The target is phosphoribosylanthranilate isomerase from Reichenbachiella, an enzyme of tryptophan biosynthesis.

Target sequence: MNLKTFVKVGNISNLSDARYCAGFGVNMIGFNLDPSQDNPVALDTAKEIMGWVAGVDLVLEYGDLSLAQIREVQQNIDTGFVQVNSISVAQELTSESKVILKVQIDSMEDLATFKSQADDLPEALAYLLIDCQNESLYLDIDQVVSELELTTQTLKAYDVTADNVLSKPVFYHGISLSGSHEEKPGFKDYDELADILEVLEVED

The binder is a 115-residue nanobody that starts as: QLQLVESGGGLVQAGGSMRLSCAASRNIIDARMGWHRQAPGKQRELVAKILVDYTRYADSVKGRFTISRDNTKNTVYLQMNSLKVEDTAVYYCAAFDSSEDEKYWGQGTQVTVSS

Here is the predicted structure of the unmutated complex.
């Protein structure tokens, strides 16, 4: 393993970013197929990019798409990993693919909901990915995840910086980073992504 | 096995320009490539690196040096402009292949910048 922790990089939308991540030795890259979520990529574009990378697990990120929409895409392409935002959709898909469930926690209500749903997580869930856009909740989320003692491999997608990534709590299996939130692919936060990955690099 | 051979070093006046080349013995399209330098009595330091089209530079060379690659020739370049006496060093090409978890070094090429 080339990095000090498990790393997924989601929302990849261009070849250069995909190859950069694979060449750096990240574990997974994801392609967002939900146009209502950040940095979507057309299916045909994702397929093209996937043909040029190796040595990294490929994730189709479906966001809030319906099960019917997801299955339609899955008939055309199956990377072995899917990411979805709904527990019920995740439950339906665990017999068909390795499933990543993304949970967005942006309010105390979201956190309470997540806490109440923890016992309902699918047994065969491959990863749980927790994201948060509300800095005031970061410590509260860490506390809840610590108390739940989840057996599911959990990825931290919030509050990850070059300064703090080596101090990641051990109850997180790894981290998830994003390729971009900008108008131009691969442009936003490239220096930040590179800084984080360089800190995680295993020295000879 | 990957072999790296640097060329292009030599003597240059301050303010001048020079281009270093690093020829690789096999395909480097997905390898992390870089230039390091070691001045007399100092530790080896990173100068520039490239992975795919993404480049990073040491603060001391930003705006003056450019790393690039030609994958059809399996070659990495370092274009050095506005050279300073403190740029005098042996310059080494390095490659890291994450799939093999191995780092490779060239033999180095001397760059001497005179005032």
């Amino acid at each position: 393993m080339n990095l000090k922790t498990f790393v997924k990089v989601g929302n990849i939308s261009n070849l250069s970013d995909a190859r950069y991540c694979a060449g750096f030795g990240v574990n997974m890259i994801g392609f967002n197929l939900d146009p209502s979520q950040d940095n979507p990529v057309a299916l045909d574009t994702a397929k093209e990019i996937m043909g040029w990378v190796a040595g990294v697990d490929l994730v189709l990120e479906y966001g809030d798409l319906s099960l019917a929409q997801i299955r339609e895409v899955q008939q055309n392409i199956d990377t072995g990993f899917v990411q979805v935002n709904s527990i019920s959709v995740a439950q339906e898909l665990t017999s068909e693919s390795k499933v990543i469930l993304k949970v967005q926690i942006d309010s105390m209500e979201d956190l309470a909901t997540f806490k109440s749903q923890a016992d309902d997580l699918p047994e065969a869930l491959a990863y749980l990915l927790i994201d948060c856009q509300n800095e005031s909740l970061y410590l509260d989320i860490d506390q809840v995840v610590s108390e739940l003692e989840l057996t599911t491999q959990t990825l931290k997608a919030y509050d990850v910086t070059a300064d703090n990534v080596l101090s990641k709590p051990v109850f997180y299996h790894g981290i998830s980073l994003s390729g971009s939130h900008e108008e131009k692919p691969g442009f936003k936060d490239y220096d930040e992504l590179a800084d984080i990955l360089e800190v995680l690099e295993v020295e000879d | 096995q990957l072999q790296l051979v640097e060329s292009g070093g030599g003597l240059v006046q301050a303010g001048g320009s020079m281009r270093l080349s690093c020829a690789a013995s096999r395909n480097i399209i997905d390898a992390r490539m870089g230039w390091h330098r070691q001045a007399p009595g100092k530790q080896r330091e990173l100068v520039a690196k490239i992975l795919v089209d993404y480049t990073r530079y040491a603060d001391s060379v930003k705006g003056r040096f450019t790393i690039s690659r030609d994958n059809t020739k399996n070659t990495v370049y370092l274009q050095m402009n506005s050279l300073k006496v403190e740029d005098t060093a042996v310059y080494y090409c390095a490659a890291f292949d994450s799939s093999e978890d191995e780092k490779y070094w060239g033999q180095g090429t001397q760059v001497t910048v005179s005032s």

The site takes in the target's N-terminus, a helix spanning Ser16 to Phe24, and a C-terminal stretch around Ala194 to Asp204. Numbering is sequential along each chain and follows no antibody convention. Nothing here is measured in the lab: every structure and outcome is computed. Each trial mutates the parent, meaning the best design so far.

The first trial is D30N/V52I, which the model estimates diminishes binding. It removes a charge from CDR1 and enlarges a hydrophobic side chain in CDR2. Neither the starting design nor the variant can be placed reliably on the target, so contacts cannot explain the result.

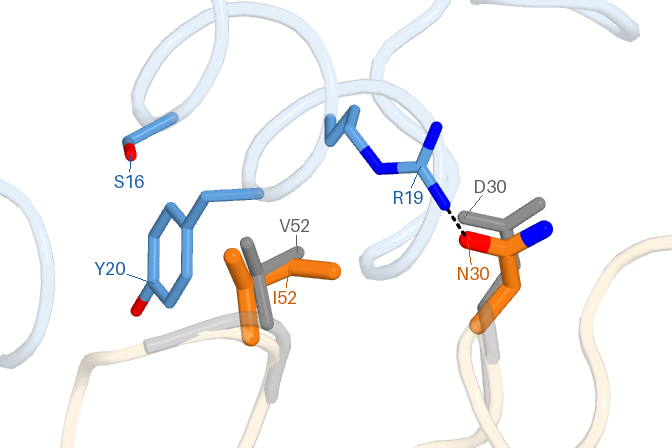
D30N/V52I is shown with target Ser16, Arg19 and Tyr20, with old side chains in gray, new ones in orange and target residues in blue. Each close-up shows one of several predicted models, with close polar atoms joined by dashes; only those that persist from model to model count as bonds in the text.

The Y54V form, which trades a CDR2 aromatic ring for a small branched side chain, is predicted to grip the target about as tightly as the parent. Its placement is still uncertain, and the mutation is not kept.

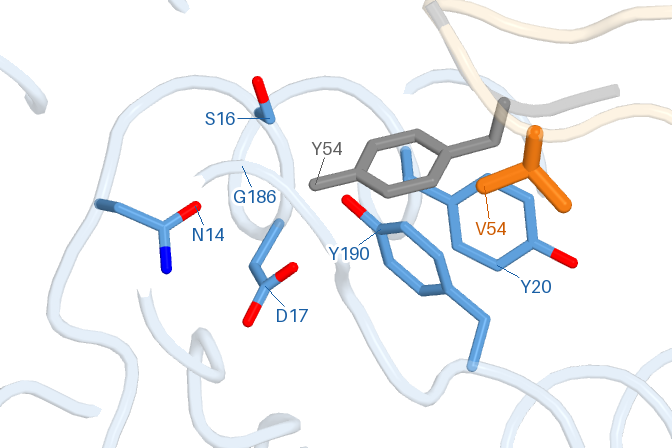
Y54V is shown with target residues including Ser16, Asp17 and Tyr20.

Relative to the parent, L51I makes a poorer predicted binder. The mutation only moves a branch point in a CDR2 side chain, and without a dependable complex the cause stays unknown.

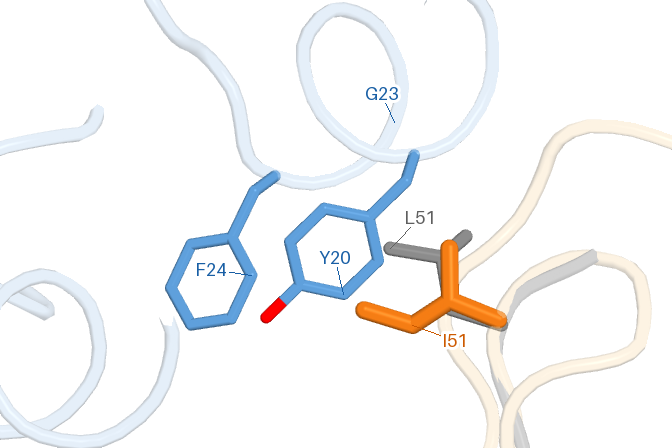
L51I is shown with target Tyr20, Gly23 and Phe24.

For D101P, the model expects binding to fall. Proline removes a charge and restricts the CDR3 backbone, but there are no trustworthy contacts to say whether either matters.

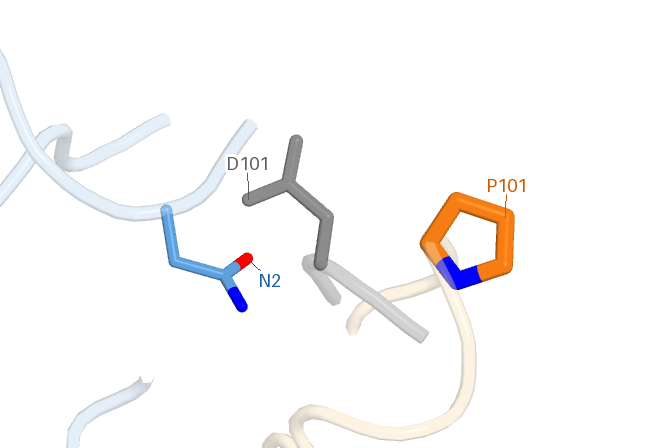
D101P is shown with target Asn2.

L51V/Y54F weakens predicted binding. It shortens one CDR2 side chain and strips the hydroxyl from another, again with no settled placement to interpret. The starting design remains the parent.

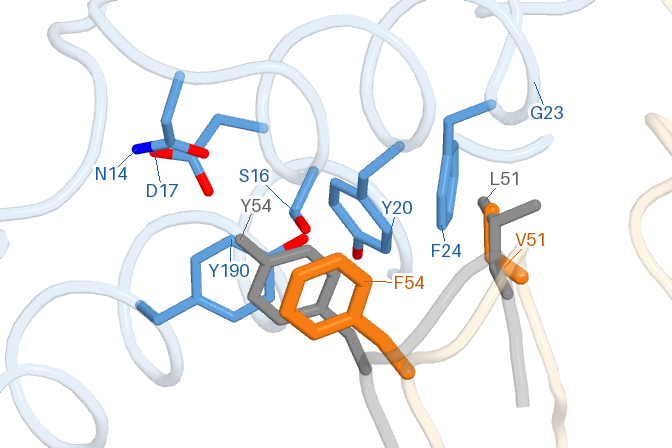
L51V/Y54F is shown with target residues including Asp17, Tyr20 and Phe24.

The model estimates that Y54R/K103R boosts binding greatly, and a well-defined complex appears. In CDR2, Arg54 forms salt bridges with target Asp17 and Asp191 and lies against Tyr20 and Asp191. In CDR3, Arg103 pairs with target Asp204. Arginine's long reach and broad, positively charged tip plausibly suit these acidic patches, though this trial cannot divide the credit. Both mutations are carried forward.

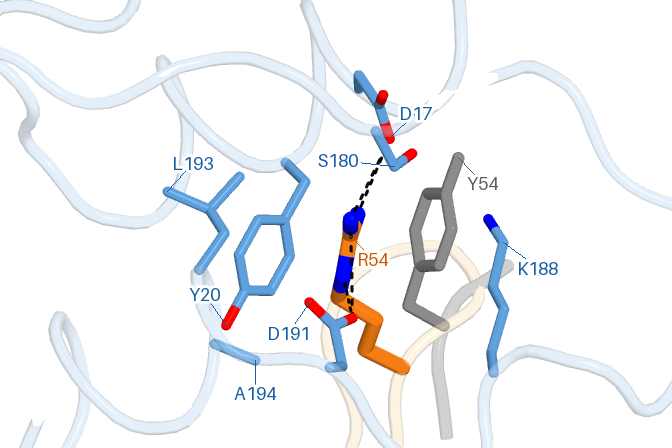
Y54R is shown with target residues including Asp17, Tyr20 and Asp191.

The R54Y/S98A form is predicted to hold the target less tightly. Tyr54 rests against target Ser16, Asp17, Tyr20 and Tyr190 and hydrogen-bonds to Asp17, but cannot form salt bridges. In CDR3, Ser98 hydrogen-bonds to the backbone of target Ala22 and Gly23, whereas Ala98 only grazes that stretch. Elsewhere, binder Arg56 gains a salt bridge to target Glu198, and binder Phe96 leaves target Asn2. The lost polar contacts may outweigh the gains, and the parent stays.

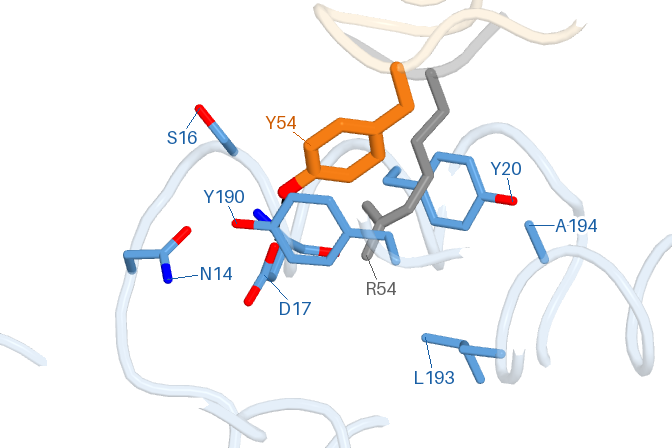
R54Y is shown with target residues including Asp17, Tyr20 and Tyr190.

L51Y/V52L makes the nanobody a far poorer binder in the model. In the parent, Leu51 nestles against target Tyr20, Gly23 and Phe24, and Val52 against Ser16, Arg19 and Tyr20. The variant has no reliable placement, perhaps because larger side chains do not fit so close to the helix, and it is discarded.

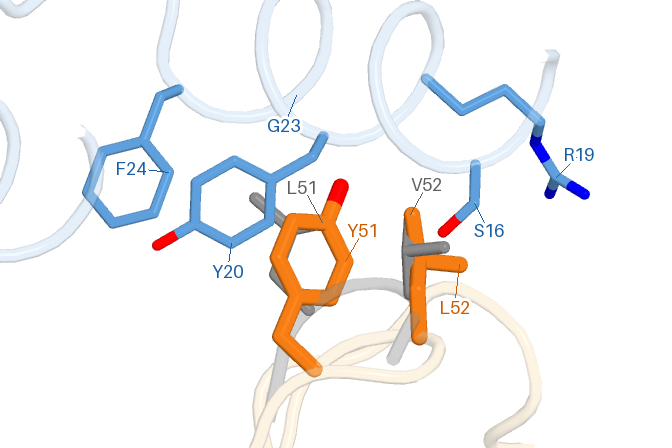
L51Y/V52L is shown with target Ser16, Arg19, Tyr20, Gly23 and Phe24.

For R32H, binding is expected to rise. Arg32 in CDR1 touches target Phe24 and forms a salt bridge with Glu201, while His32 keeps only the Phe24 contact. Binder Ser98 also exchanges its hydrogen bond to target Gly23 for simple packing. A compact ring may sit more comfortably beside Phe24, but the contacts alone do not explain the gain. His32 joins the parent.

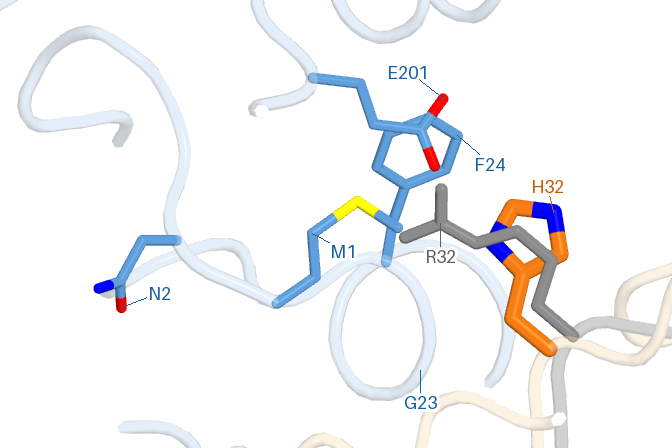
R32H is shown with target residues including Phe24 and Glu201.

S98T/D101Y sharply weakens predicted binding. In the parent, these CDR3 residues hydrogen-bond to the target backbone, Ser98 at Ala22 and Asp101 at Met1. The variant loses its defined position and is not kept. Added bulk could spoil the geometry of those bonds, though either mutation might be responsible.

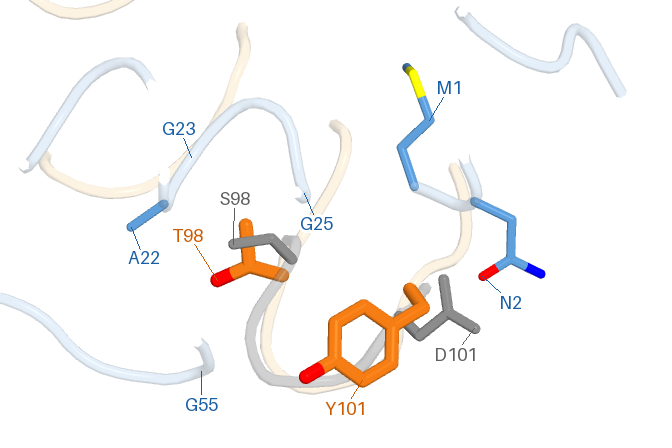
S98T/D101Y is laid onto the parent's pose, with target residues including Met1, Ala22 and Gly23.

By the model's estimate, V52F/R54Y greatly diminishes binding. It puts a large ring where Val52 meets target Arg19 and Tyr20, and removes the charge that pairs Arg54 with target Asp17. No dependable complex remains, possibly through both crowding and the lost salt bridge. The parent is unchanged.

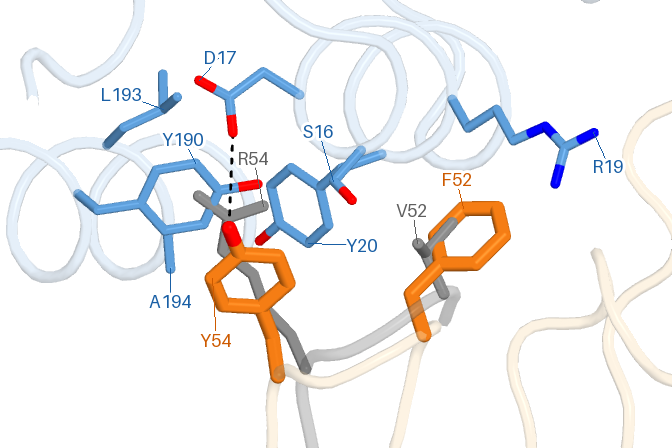
V52F/R54Y is shown with target residues including Asp17, Arg19 and Tyr20.

The D30L/F96I form is predicted to grip far less tightly. Leu30 still touches target Arg19 but cannot replace the salt bridge made by Asp30, while Ile96 contacts target Met1 as Phe96 does. Binder His32 gains contact with Met1, but hydrogen bonds from binder Ile29 to target Arg19 and from binder Ser98 to target Ala22 disappear. Losing the polar hold on Arg19 is a plausible cause, although D30L is not tested alone. Neither mutation is kept.

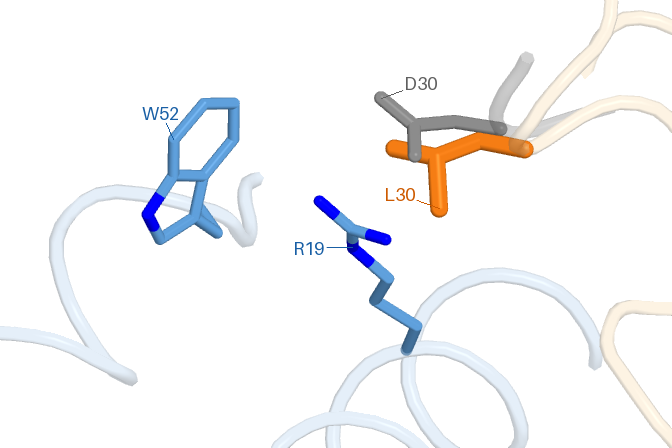
D30L is shown with target Arg19 and Trp52.

Compared with the parent, D53N/R54G gives a much poorer predicted binder. Asp53 hydrogen-bonds to target Ser16, and Arg54 engages Asp17 and Tyr20. Asparagine could in principle keep a hydrogen bond, but glycine offers no side chain and may loosen CDR2. The variant cannot be placed with confidence and is dropped.

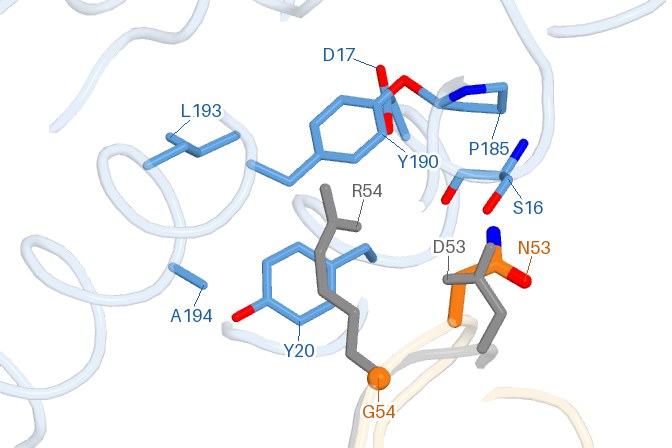
D53N/R54G is laid onto the parent's pose, with target residues including Ser16, Asp17 and Tyr20.

For I29T/A31L, the model expects binding to rise. Thr29 keeps the hydrogen bond that Ile29 makes to target Arg19, which uses the binder's backbone. Neither Ala31 nor Leu31 touches the target consistently. The contacts therefore leave the gain unexplained, though an effect on the shape of CDR1 is possible. Both mutations are carried forward.

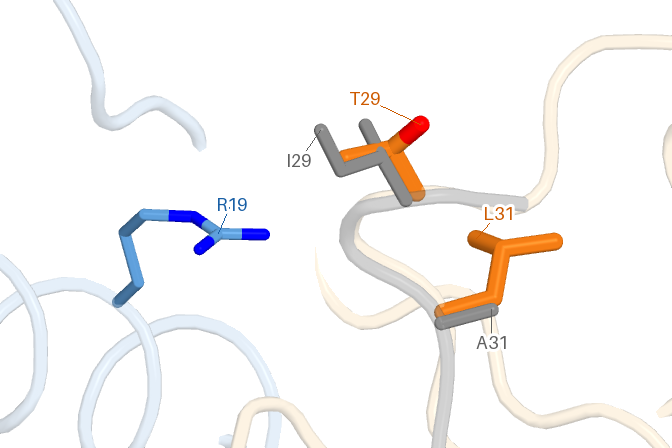
I29T/A31L is shown with target Arg19.

D101T greatly weakens predicted binding. Asp101 hydrogen-bonds to the backbone of target Met1, whereas Thr101 makes no lasting contact. Hydrogen bonds from binder Thr29 to target Arg19 and from binder Arg103 to target Asn2 also vanish. This single mutation suggests that the aspartate helps seat the wider interface, and Asp101 stays.

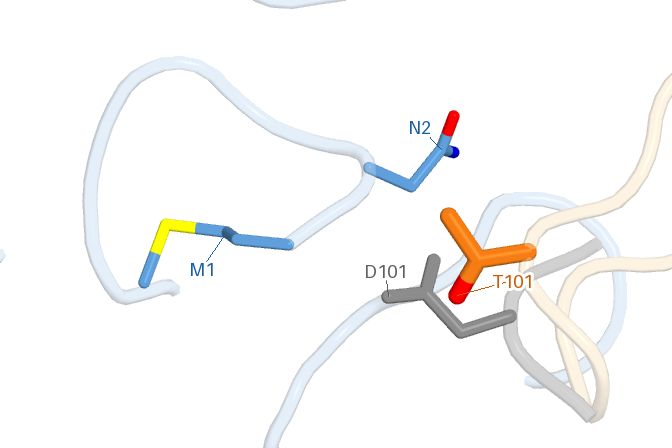
D101T is shown with target Met1 and Asn2.

The model estimates that R54Q diminishes binding severely. Glutamine is long and polar but neutral, so it cannot reproduce the salt bridge that Arg54 makes to target Asp17 while lying against Tyr20. The binder loses its defined placement, which points to the importance of arginine's charge and reach here. The mutation is not kept.

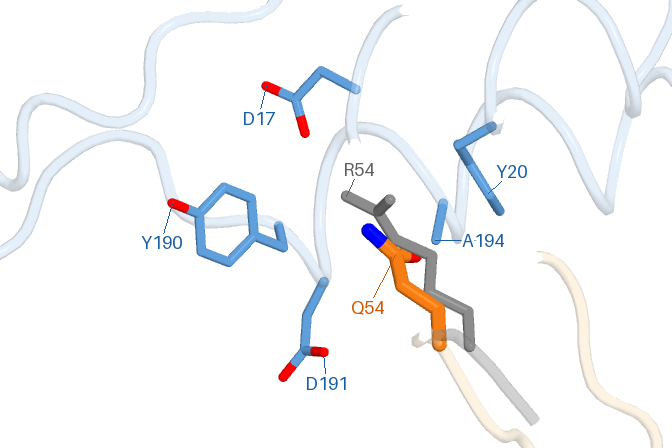
R54Q is shown with target residues including Asp17, Tyr20 and Asp191.

The best design overall is I29T/A31L/R32H/Y54R/K103R, which has a confidently modelled interface and is predicted to bind far better than the start.

Final sequence: QLQLVESGGGLVQAGGSMRLSCAASRNITDLHMGWHRQAPGKQRELVAKILVDRTRYADSVKGRFTISRDNTKNTVYLQMNSLKVEDTAVYYCAAFDSSEDERYWGQGTQVTVSS

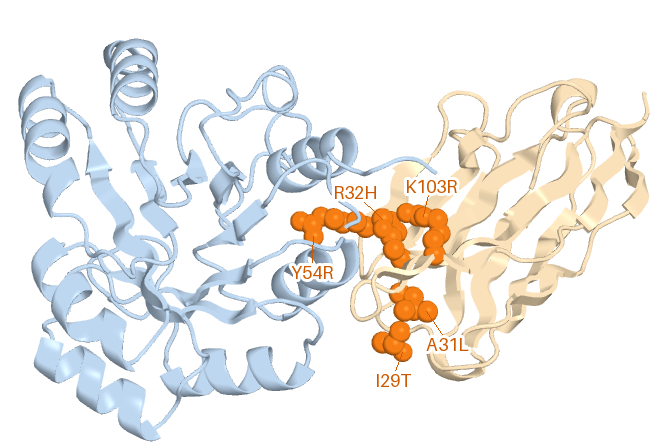
The whole final complex is shown with the target in pale blue, the binder in pale orange and the side chains that differ from the start as orange spheres.

The predictions favor a binder that lays modest side chains against the target's Tyr20, Gly23 and Phe24 and surrounds them with matching charges. Binder Leu51, Val52 and His32 supply the packing, with histidine preferred to arginine at position 32. Arg54, facing target Asp17, is the best-supported positive charge. Binder Lys49 pairs with target Glu198 and Glu201, and binder Arg56 with target Asp195, although neither is tested by mutation. Target Arg19 is met by the binder's acidic Asp30 and the backbone of Thr29, which is favored together with Leu31.

Short polar side chains complete the modelled interface, with binder Asp53, Ser98 and Asp101 hydrogen-bonding to target Ser16 and the backbones of Ala22 and Met1, respectively. Binder Phe96 and Arg103 meet target Asn2, and framework Trp105 rests on target Asp204. The predictions most directly disfavor the neutral replacements R54Q and D101T. Paired mutations also warn against adding bulk at positions 51 and 52, or giving up Asp30 or Ser98.